Side-chain replacements in a minibinder against a streptococcal DUF4176 protein

Target, a DUF4176 domain-containing protein from Streptococcus: MSETLLPMGTVVKLKDQTELIIIGRGSLVEQNQELVYFEYTSVLVPTGYQQADQLYFFNNSDIREVVFMGYKNDAEIEFESNFYQLVKKAGFKKGVTEL

Starting design, a minibinder of 90 residues: SPSNPNLYFQVVVRGKGKGDDDDDEDDRRTMVFPFAIPVSDDDDDEELFERLKKAIMDFIREYRDKADDDDFEKKAREELRRLIEEVLNQ

Predicted starting complex, target first:
């Protein structure tokens, strides 16, 4: 159970070898008639963002490798703390990536 | 400012344009709507968060059939903001 939230611009490789760059944190999705959250919103490297249909949502447990760590300043640290505080208080269920 | 007590999340809505193996399967559209939720150190009302979750789910279900063009997305963003504000002020 990780409480670490990777910063914006981090590049990861998922367990299915998909290579993604993080462009957002905190997405709420309906999955199996429940509201669930994903830690990361991302796009393919090198294609990038063209339309919302090309967004990938994933969680820390899907990550095989961090290829490039994004920039973490004080604002990122505060966002990380607030993120997990909110999901805990709200009781949001963590989503499952369909790989 | 980073010290803003709000946390910014995204609500993801995926359209229901998918049918059977008909030629309409690729008409599905994904929309993403940002919103802000207050973060508080005080004991938060569990009922408030249940109402918030219900409002977000109702929004997702209502607008997934309406995932269309940019004008609709702008109107939906304003509607989500109003729904969240209404729940938070109750």
């Amino acid at each position: 159970m990780s409480e670490t939230l990777l910063p914006m611009g981090t590049v990861v490789k998922l367990k299915d070898q998909t290579e993604l760059i993080i462009i957002g944190r905190g997405s709420l999705v309906e999955q199996n008639q429940e509201l669930v959250y994903f830690e990361y919103t991302s796009v393919l490297v090198p294609t990038g963002y063209q339309q919302a249909d090309q967004l990938y949502f994933f969680n820390n447990s899907d990550i095989r490798e961090v290829v490039f760590m994004g920039y973490k300043n004080d604002a990122e640290i505060e966002f990380e703390s607030n993120f997990y505080q909110l999901v805990k208080k709200a009781g949001f269920k963590k989503g499952v990536t369909e790989l | 400012s980073p010290s803003n007590p709000n946390l910014y999340f995204q609500v993801v809505v995926r359209g229901k344009g998918k049918g059977d193996d008909d030629d309409d399967e690729d008409d599905r559209r994904t929309m993403v709507f940002p919103f802000a939720i207050p973060v508080s150190d005080d004991d938060d009302d569990e009922e408030l968060f249940e109402r918030l979750k219900k409002a977000i789910m109702d929004f997702i279900r209502e607008y997934r059939d309406k995932a269309d063009d940019d004008d609709f997305e702008k109107k939906a963003r304003e509607e989500l903001r109003r729904l969240i504000e209404e729940v938070l002020n109750q």

The site combined a target strand at G26 to V29 with a helical surface bearing F83, L86 and K89. The binder's first strand paired with the target strand through the backbones of Q10 and V12, placing binder F9 against both strand and helix. Its second strand reached target D53 and K89, and its first helix lay against target E30, L35 and F92.

Every structure and binding outcome described here was predicted by computer, and none was measured. Each variant carried replacements in the working design, the best binder up to that point.

The P2→A/Y8→M/Q10→I/R29→I form of the binder was predicted to grip the target less tightly. Binder Q10 had hydrogen-bonded to target S27 and T41. Isoleucine rested against target S27 and F57 without those bonds, and its backbone no longer paired with target G26. Binder F9 also drew away from target F83 and L86, suggesting a poorly seated strand.

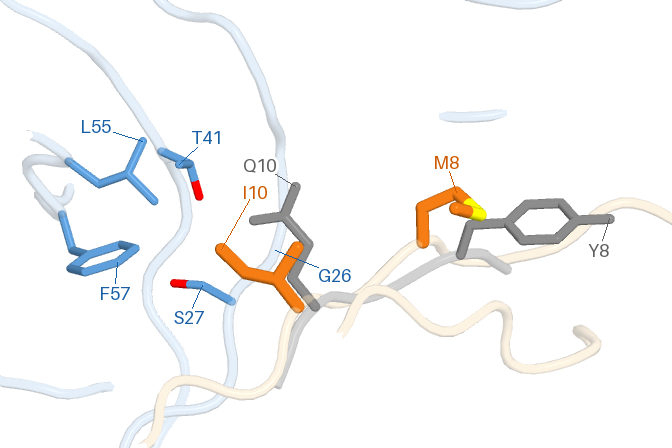
Q10→I and Y8→M near target G26, S27, T41 and F57, with old side chains gray, new ones orange and target residues blue. These views use one predicted model apiece and draw its polar contacts as dashes; the discussion ignores those that don't recur across predictions.

Q10→M/S40→I/K53→M/R64→M, compared with the working design, was predicted to reduce affinity greatly. No reliable bound arrangement emerged, so the new contacts were unknown. All the incoming side chains were nonpolar, and the loss may reflect removal of the Q10 side-chain hydrogen bonds and the salt bridge from binder R64 to target E30.

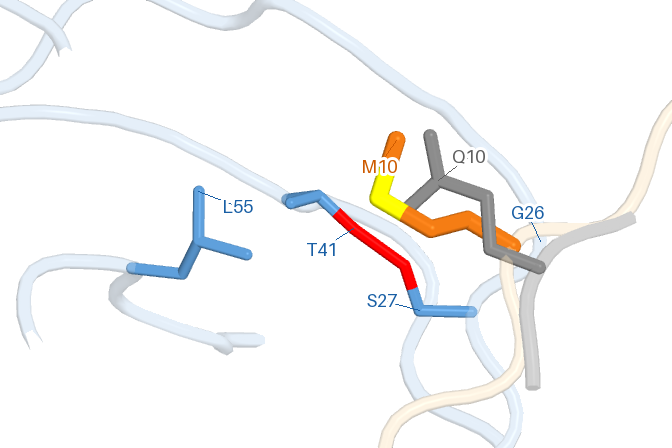
Q10→M with target G26, S27, T41 and L55.

Once V12→A/R29→N/K53→V/I60→S was introduced, the design became a much weaker binder in the prediction. It could not be placed on the target with confidence. Binder V12 had covered target V29 and F57, while the long chain of K53 had reached target L35 and F92. Shorter residues plausibly left both patches underfilled.

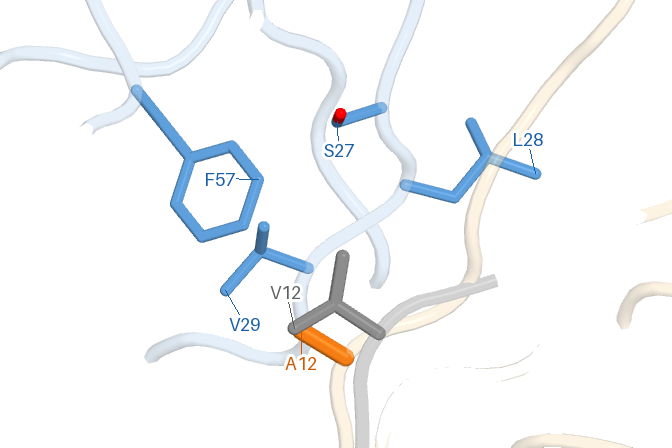
V12→A with target S27, L28, V29 and F57.

Following V12→A/R14→P/V32→I/R64→E, the modelled complex was less stable. Binder A12 kept its backbone pairing but lost target V29, and P14 gave up target F57, although I32 now met target L55 and F57. Binder E64 put a negative charge beside target E30 in place of a salt bridge. Repulsion and lost packing together probably outweighed the added contacts.

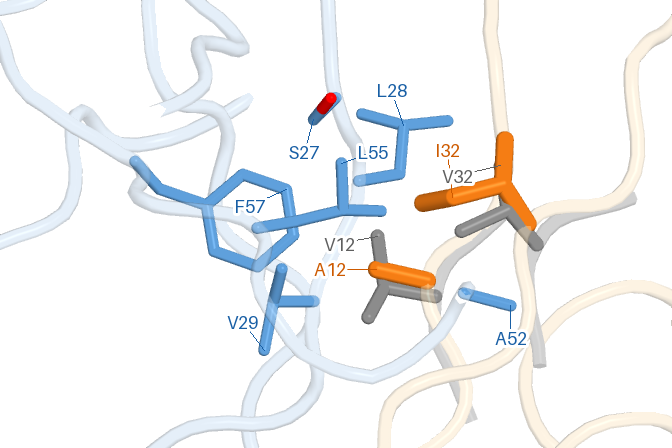
V12→A and V32→I with target L28, V29, L55 and F57.

For F9→Q/R28→Y/V39→N, the prediction was that binding deteriorated sharply. There was no trustworthy complex to inspect. The ring of binder F9 had sat among target L28, F83, L86 and V87, a hydrophobic setting that offers an amide little in return for shedding water. Glutamine was therefore a likely contributor, though it was not tested alone.

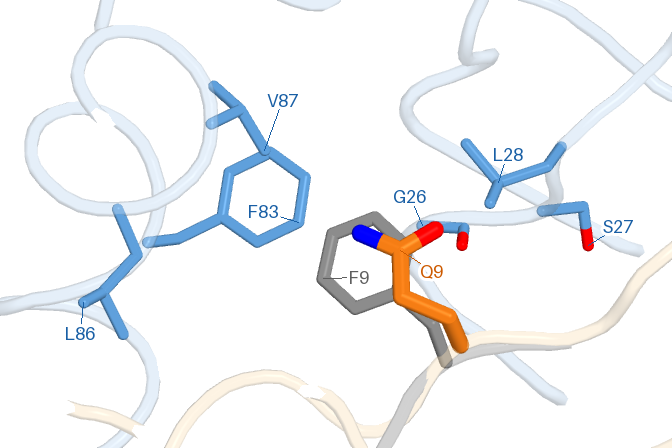
F9→Q with target L28, F83, L86 and V87.

The R14→Q/V39→F/I56→T form was expected to grip the target about as tightly as before. Binder F39 extended the valine's contact with target N82 to Q85 and L86, and binder T56 still met target L35. However, binder Q14 let go of target F57, and binder D42 lost its hydrogen bond to target K89. Gains and losses may have cancelled, and the variant was not kept.

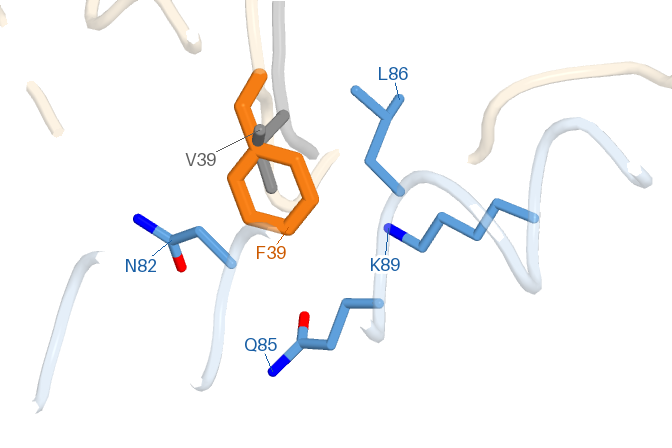
V39→F with target N82, Q85, L86 and K89.

S3→G/L7→I/F9→H was predicted to lower affinity relative to the working design. Binder H9 hydrogen-bonded to the backbone of target G26 but gave up the phenylalanine's hydrophobic contacts, while I7 lost target F83. A salt bridge appeared between binder D45 and target K89. The new polar interactions apparently did not compensate for the lost nonpolar burial.

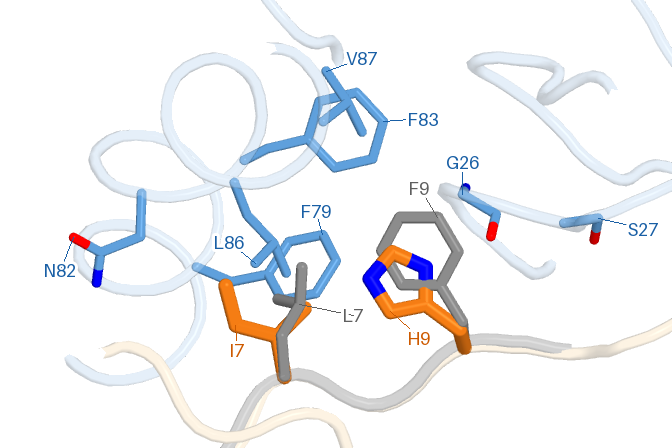
F9→H and L7→I with target G26, F79, F83, L86 and V87.

With F9→Y/F35→M/I37→V/R64→M introduced, the design was computed to be a far weaker binder. Its position on the target was uncertain. Tyrosine added a hydroxyl where the binder's ring had faced nonpolar surroundings, and M64 could not form a salt bridge with target E30. Binder F35 and I37 had leaned on target L28 and L86, so any of the replacements could have contributed.

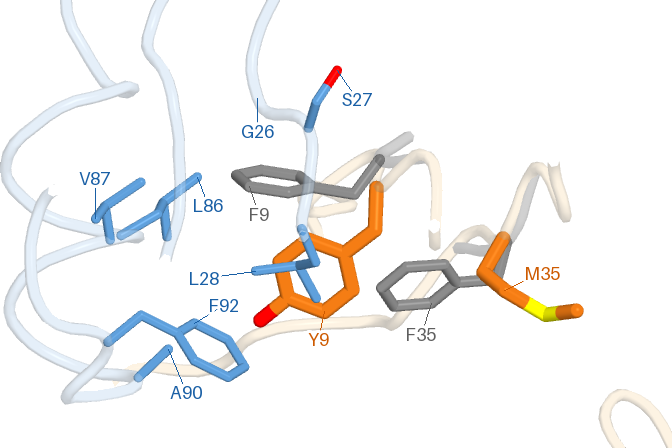
F9→Y and F35→M with target L28, L86, V87 and F92.

Following P5→K/Q10→N/D41→L, the predicted complex was more stable. Binder N10, one methylene shorter than glutamine, retained backbone pairing with target G26 and L28 and directed its side-chain hydrogen bond to the G26 backbone. Binder K5 lay along target N82 and L86, where proline had made no lasting contact, and L41 settled against target Q85. Binder L7 shifted from target F79 and F83 to F92. Both the strand fit and the helix coverage may have helped, and this variant replaced the starting sequence as the working design.

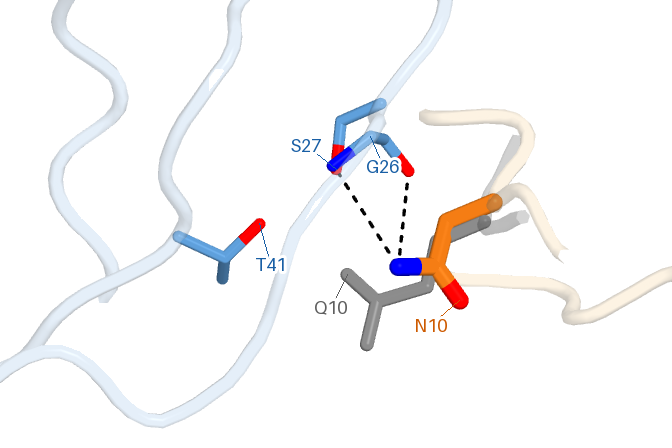
Q10→N with target G26, S27 and T41.

The computed result for R14→K/M31→E/F35→N/D45→E was that binding deteriorated greatly. Binder F35 had covered target L28, whereas asparagine found no steady partner. Binder K5 also lost target N82 and L86. The other replaced residues had touched the target lightly or not at all, making exposure of target L28 a reasonable suspect.

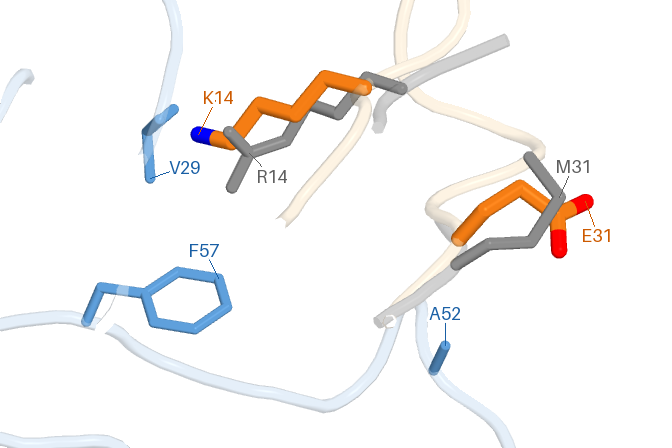
R14→K and M31→E with target V29, A52 and F57.

The N10→H/V39→E/L41→Y form was predicted to hold the target much less tightly. Binder H10 preserved the strand pairing but lacked the side-chain bond to target G26, and Y41 lost target Q85. Binder V39 had lain against target L86 and K89; glutamate instead hydrogen-bonded to target N82 and approached the acidic E78. Charge repulsion may have compounded the lost contacts.

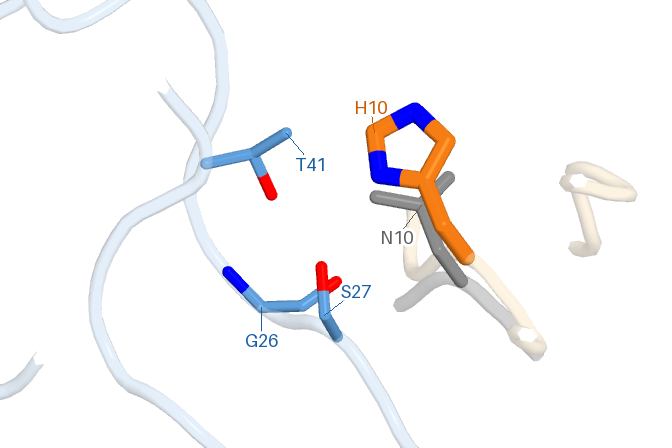
N10→H with target G26, S27 and T41.

N10→Q/R28→K/T30→Y/D44→E, set against the working design, was expected to reduce affinity. The restored glutamine bonded to target S27 instead of reaching the G26 backbone with its side chain. Binder Y30 exchanged the threonine's hydrogen bonds to target D53 for packing against target L55 and F57. The result was consistent with a preference for asparagine at binder position 10, but did not isolate it.

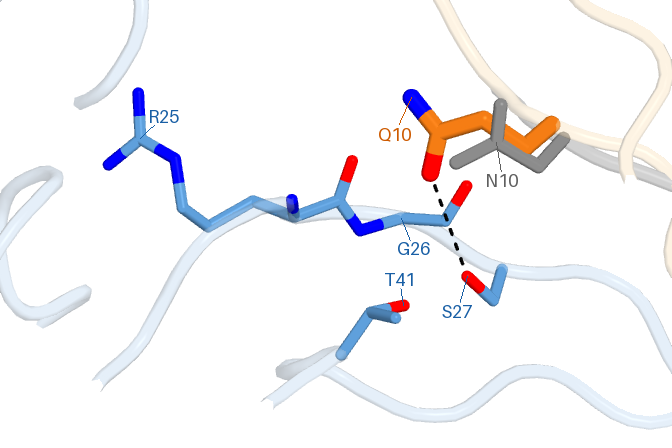
N10→Q with target R25, G26, S27 and T41.

Once L7→K/N10→F/S40→G/R61→H was introduced, the modelled binder became far weaker. No dependable binding geometry was found. Binder L7 had touched target F92, and binder N10 and R61 had hydrogen-bonded to the target backbone at G26 and Q33. A charge at the nonpolar contact and a bulky ring in place of the small amide may have unseated the first strand.

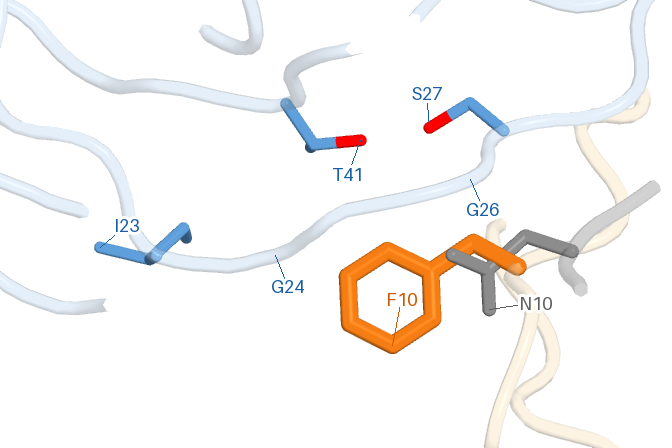
N10→F with target I23, G24, G26, S27 and T41.

After P38→A/K53→R/M57→L/D65→H, the complex was computed to be more stable. Binder R53 kept the lysine's packing against target L35, G91 and F92, while its hydrogen bond moved from the backbone of target G91 to that of A90. Binder L57 stayed against target E30, E34 and L35, and binder I60 gained target V29. A38 and H65 had no steady target partners. A closer fit of the binder helix was a possible explanation, and all four replacements entered the working design.

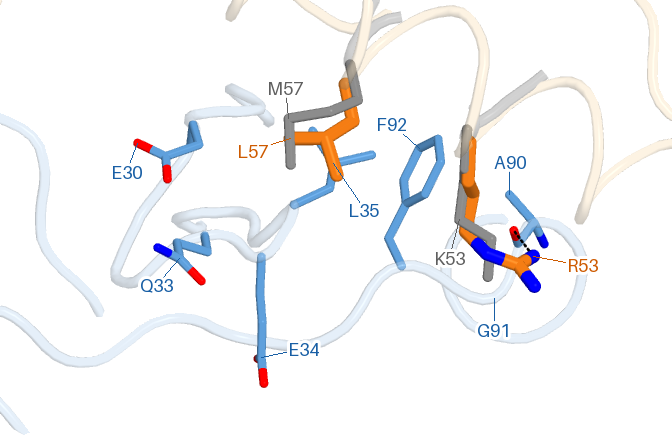
K53→R and M57→L with target E30, L35, A90, G91 and F92.

For R14→K/G17→A/D43→K/K75→E, the prediction was that binding improved. The contacts did not explain why. Binder K14 only grazed target F57, where arginine had packed, K43 retained a backbone hydrogen bond to target K89, and A17 and E75 stayed off the interface. This variant became the working design.

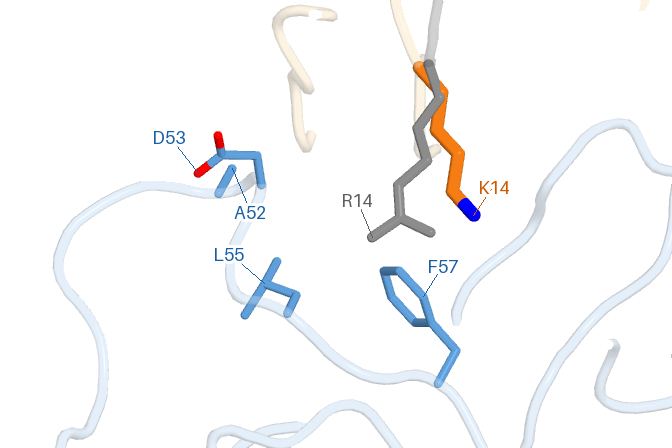
R14→K with target A52, D53, L55 and F57.

The R29→K/S40→D/R81→Q form was predicted to grip the target about equally tightly. Binder D40 lost the serine's backbone hydrogen bond to target K89, but binder L41 gained contact with that lysine, perhaps offsetting the loss. Binder positions 29 and 81 made no lasting contact before or after. The working design was left unchanged.

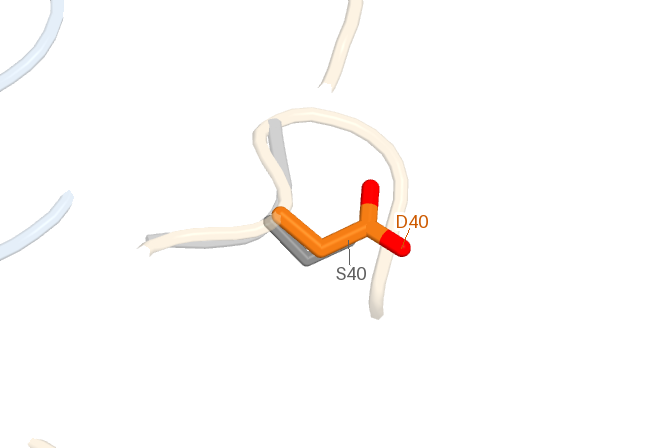
S40→D on the binder, with no target residue near enough to be drawn.

F49→L/I60→A/R61→E, compared with the working design, was predicted to reduce affinity severely. No convincing complex was obtained. In the binder's first helix, F49 had rested on target K89 and A90, I60 had met target V29, and R61 had bonded to the backbone of target Q33. Smaller hydrophobic residues and an acid near target E30 plausibly undermined this face, and the variant was set aside.

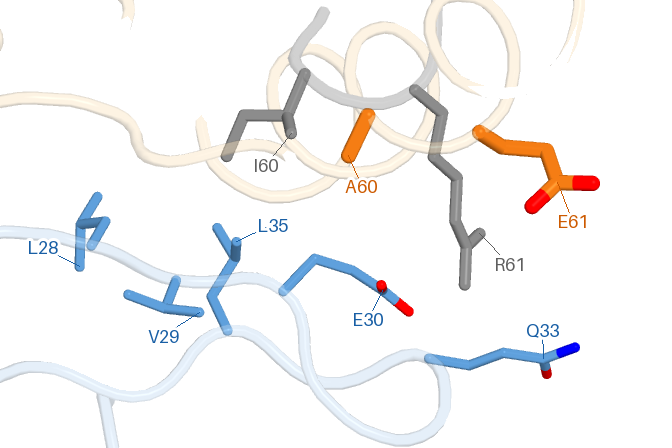
I60→A and R61→E with target V29, E30, Q33 and L35.

The best design overall carried P5→K/Q10→N/D41→L, P38→A/K53→R/M57→L/D65→H and R14→K/G17→A/D43→K/K75→E. It was predicted to bind far better than the starting design, with a confidently modelled interface.

Final design: SPSNKNLYFNVVVKGKAKGDDDDDEDDRRTMVFPFAIAVSLDKDDEELFERLRKAILDFIREYRHKADDDDFEKEAREELRRLIEEVLNQ

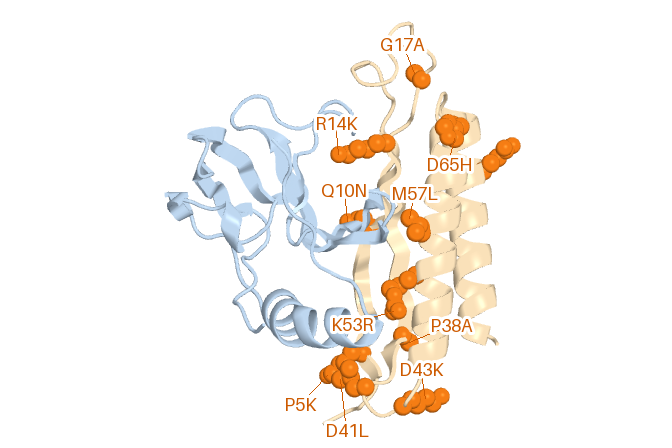
The final complex, with the target pale blue, the binder pale orange and side chains that differ from the start as orange spheres.

The predictions favored a binder that paired its backbone at positions 10 and 12 with target G26 and L28 and covered the hydrophobic surface alongside. Because replacements came in groups, individual preferences remain inferences. On the binder strands, they were phenylalanine at 9 among target L28, Y37, F83, V87 and F92, a short amide at 10, valine at 12 against target V29 and F57, and phenylalanine at 35 over target L28. The aliphatic portions of binder K5, L7, V39 and L41 covered the target helix, whose K89 took backbone hydrogen bonds and a salt bridge from binder D45.

On the binder helix, the predictions favored nonpolar side chains at 49, 56, 57 and 60, with arginines at 53 and 61 bonding to the target backbone and at 64 pairing with target E30. They disfavored variants that put polar groups at binder positions 9 or 35, placed rings or nonpolar residues at 10, shortened 12 or 60, or brought acidic side chains near target E30 or E78.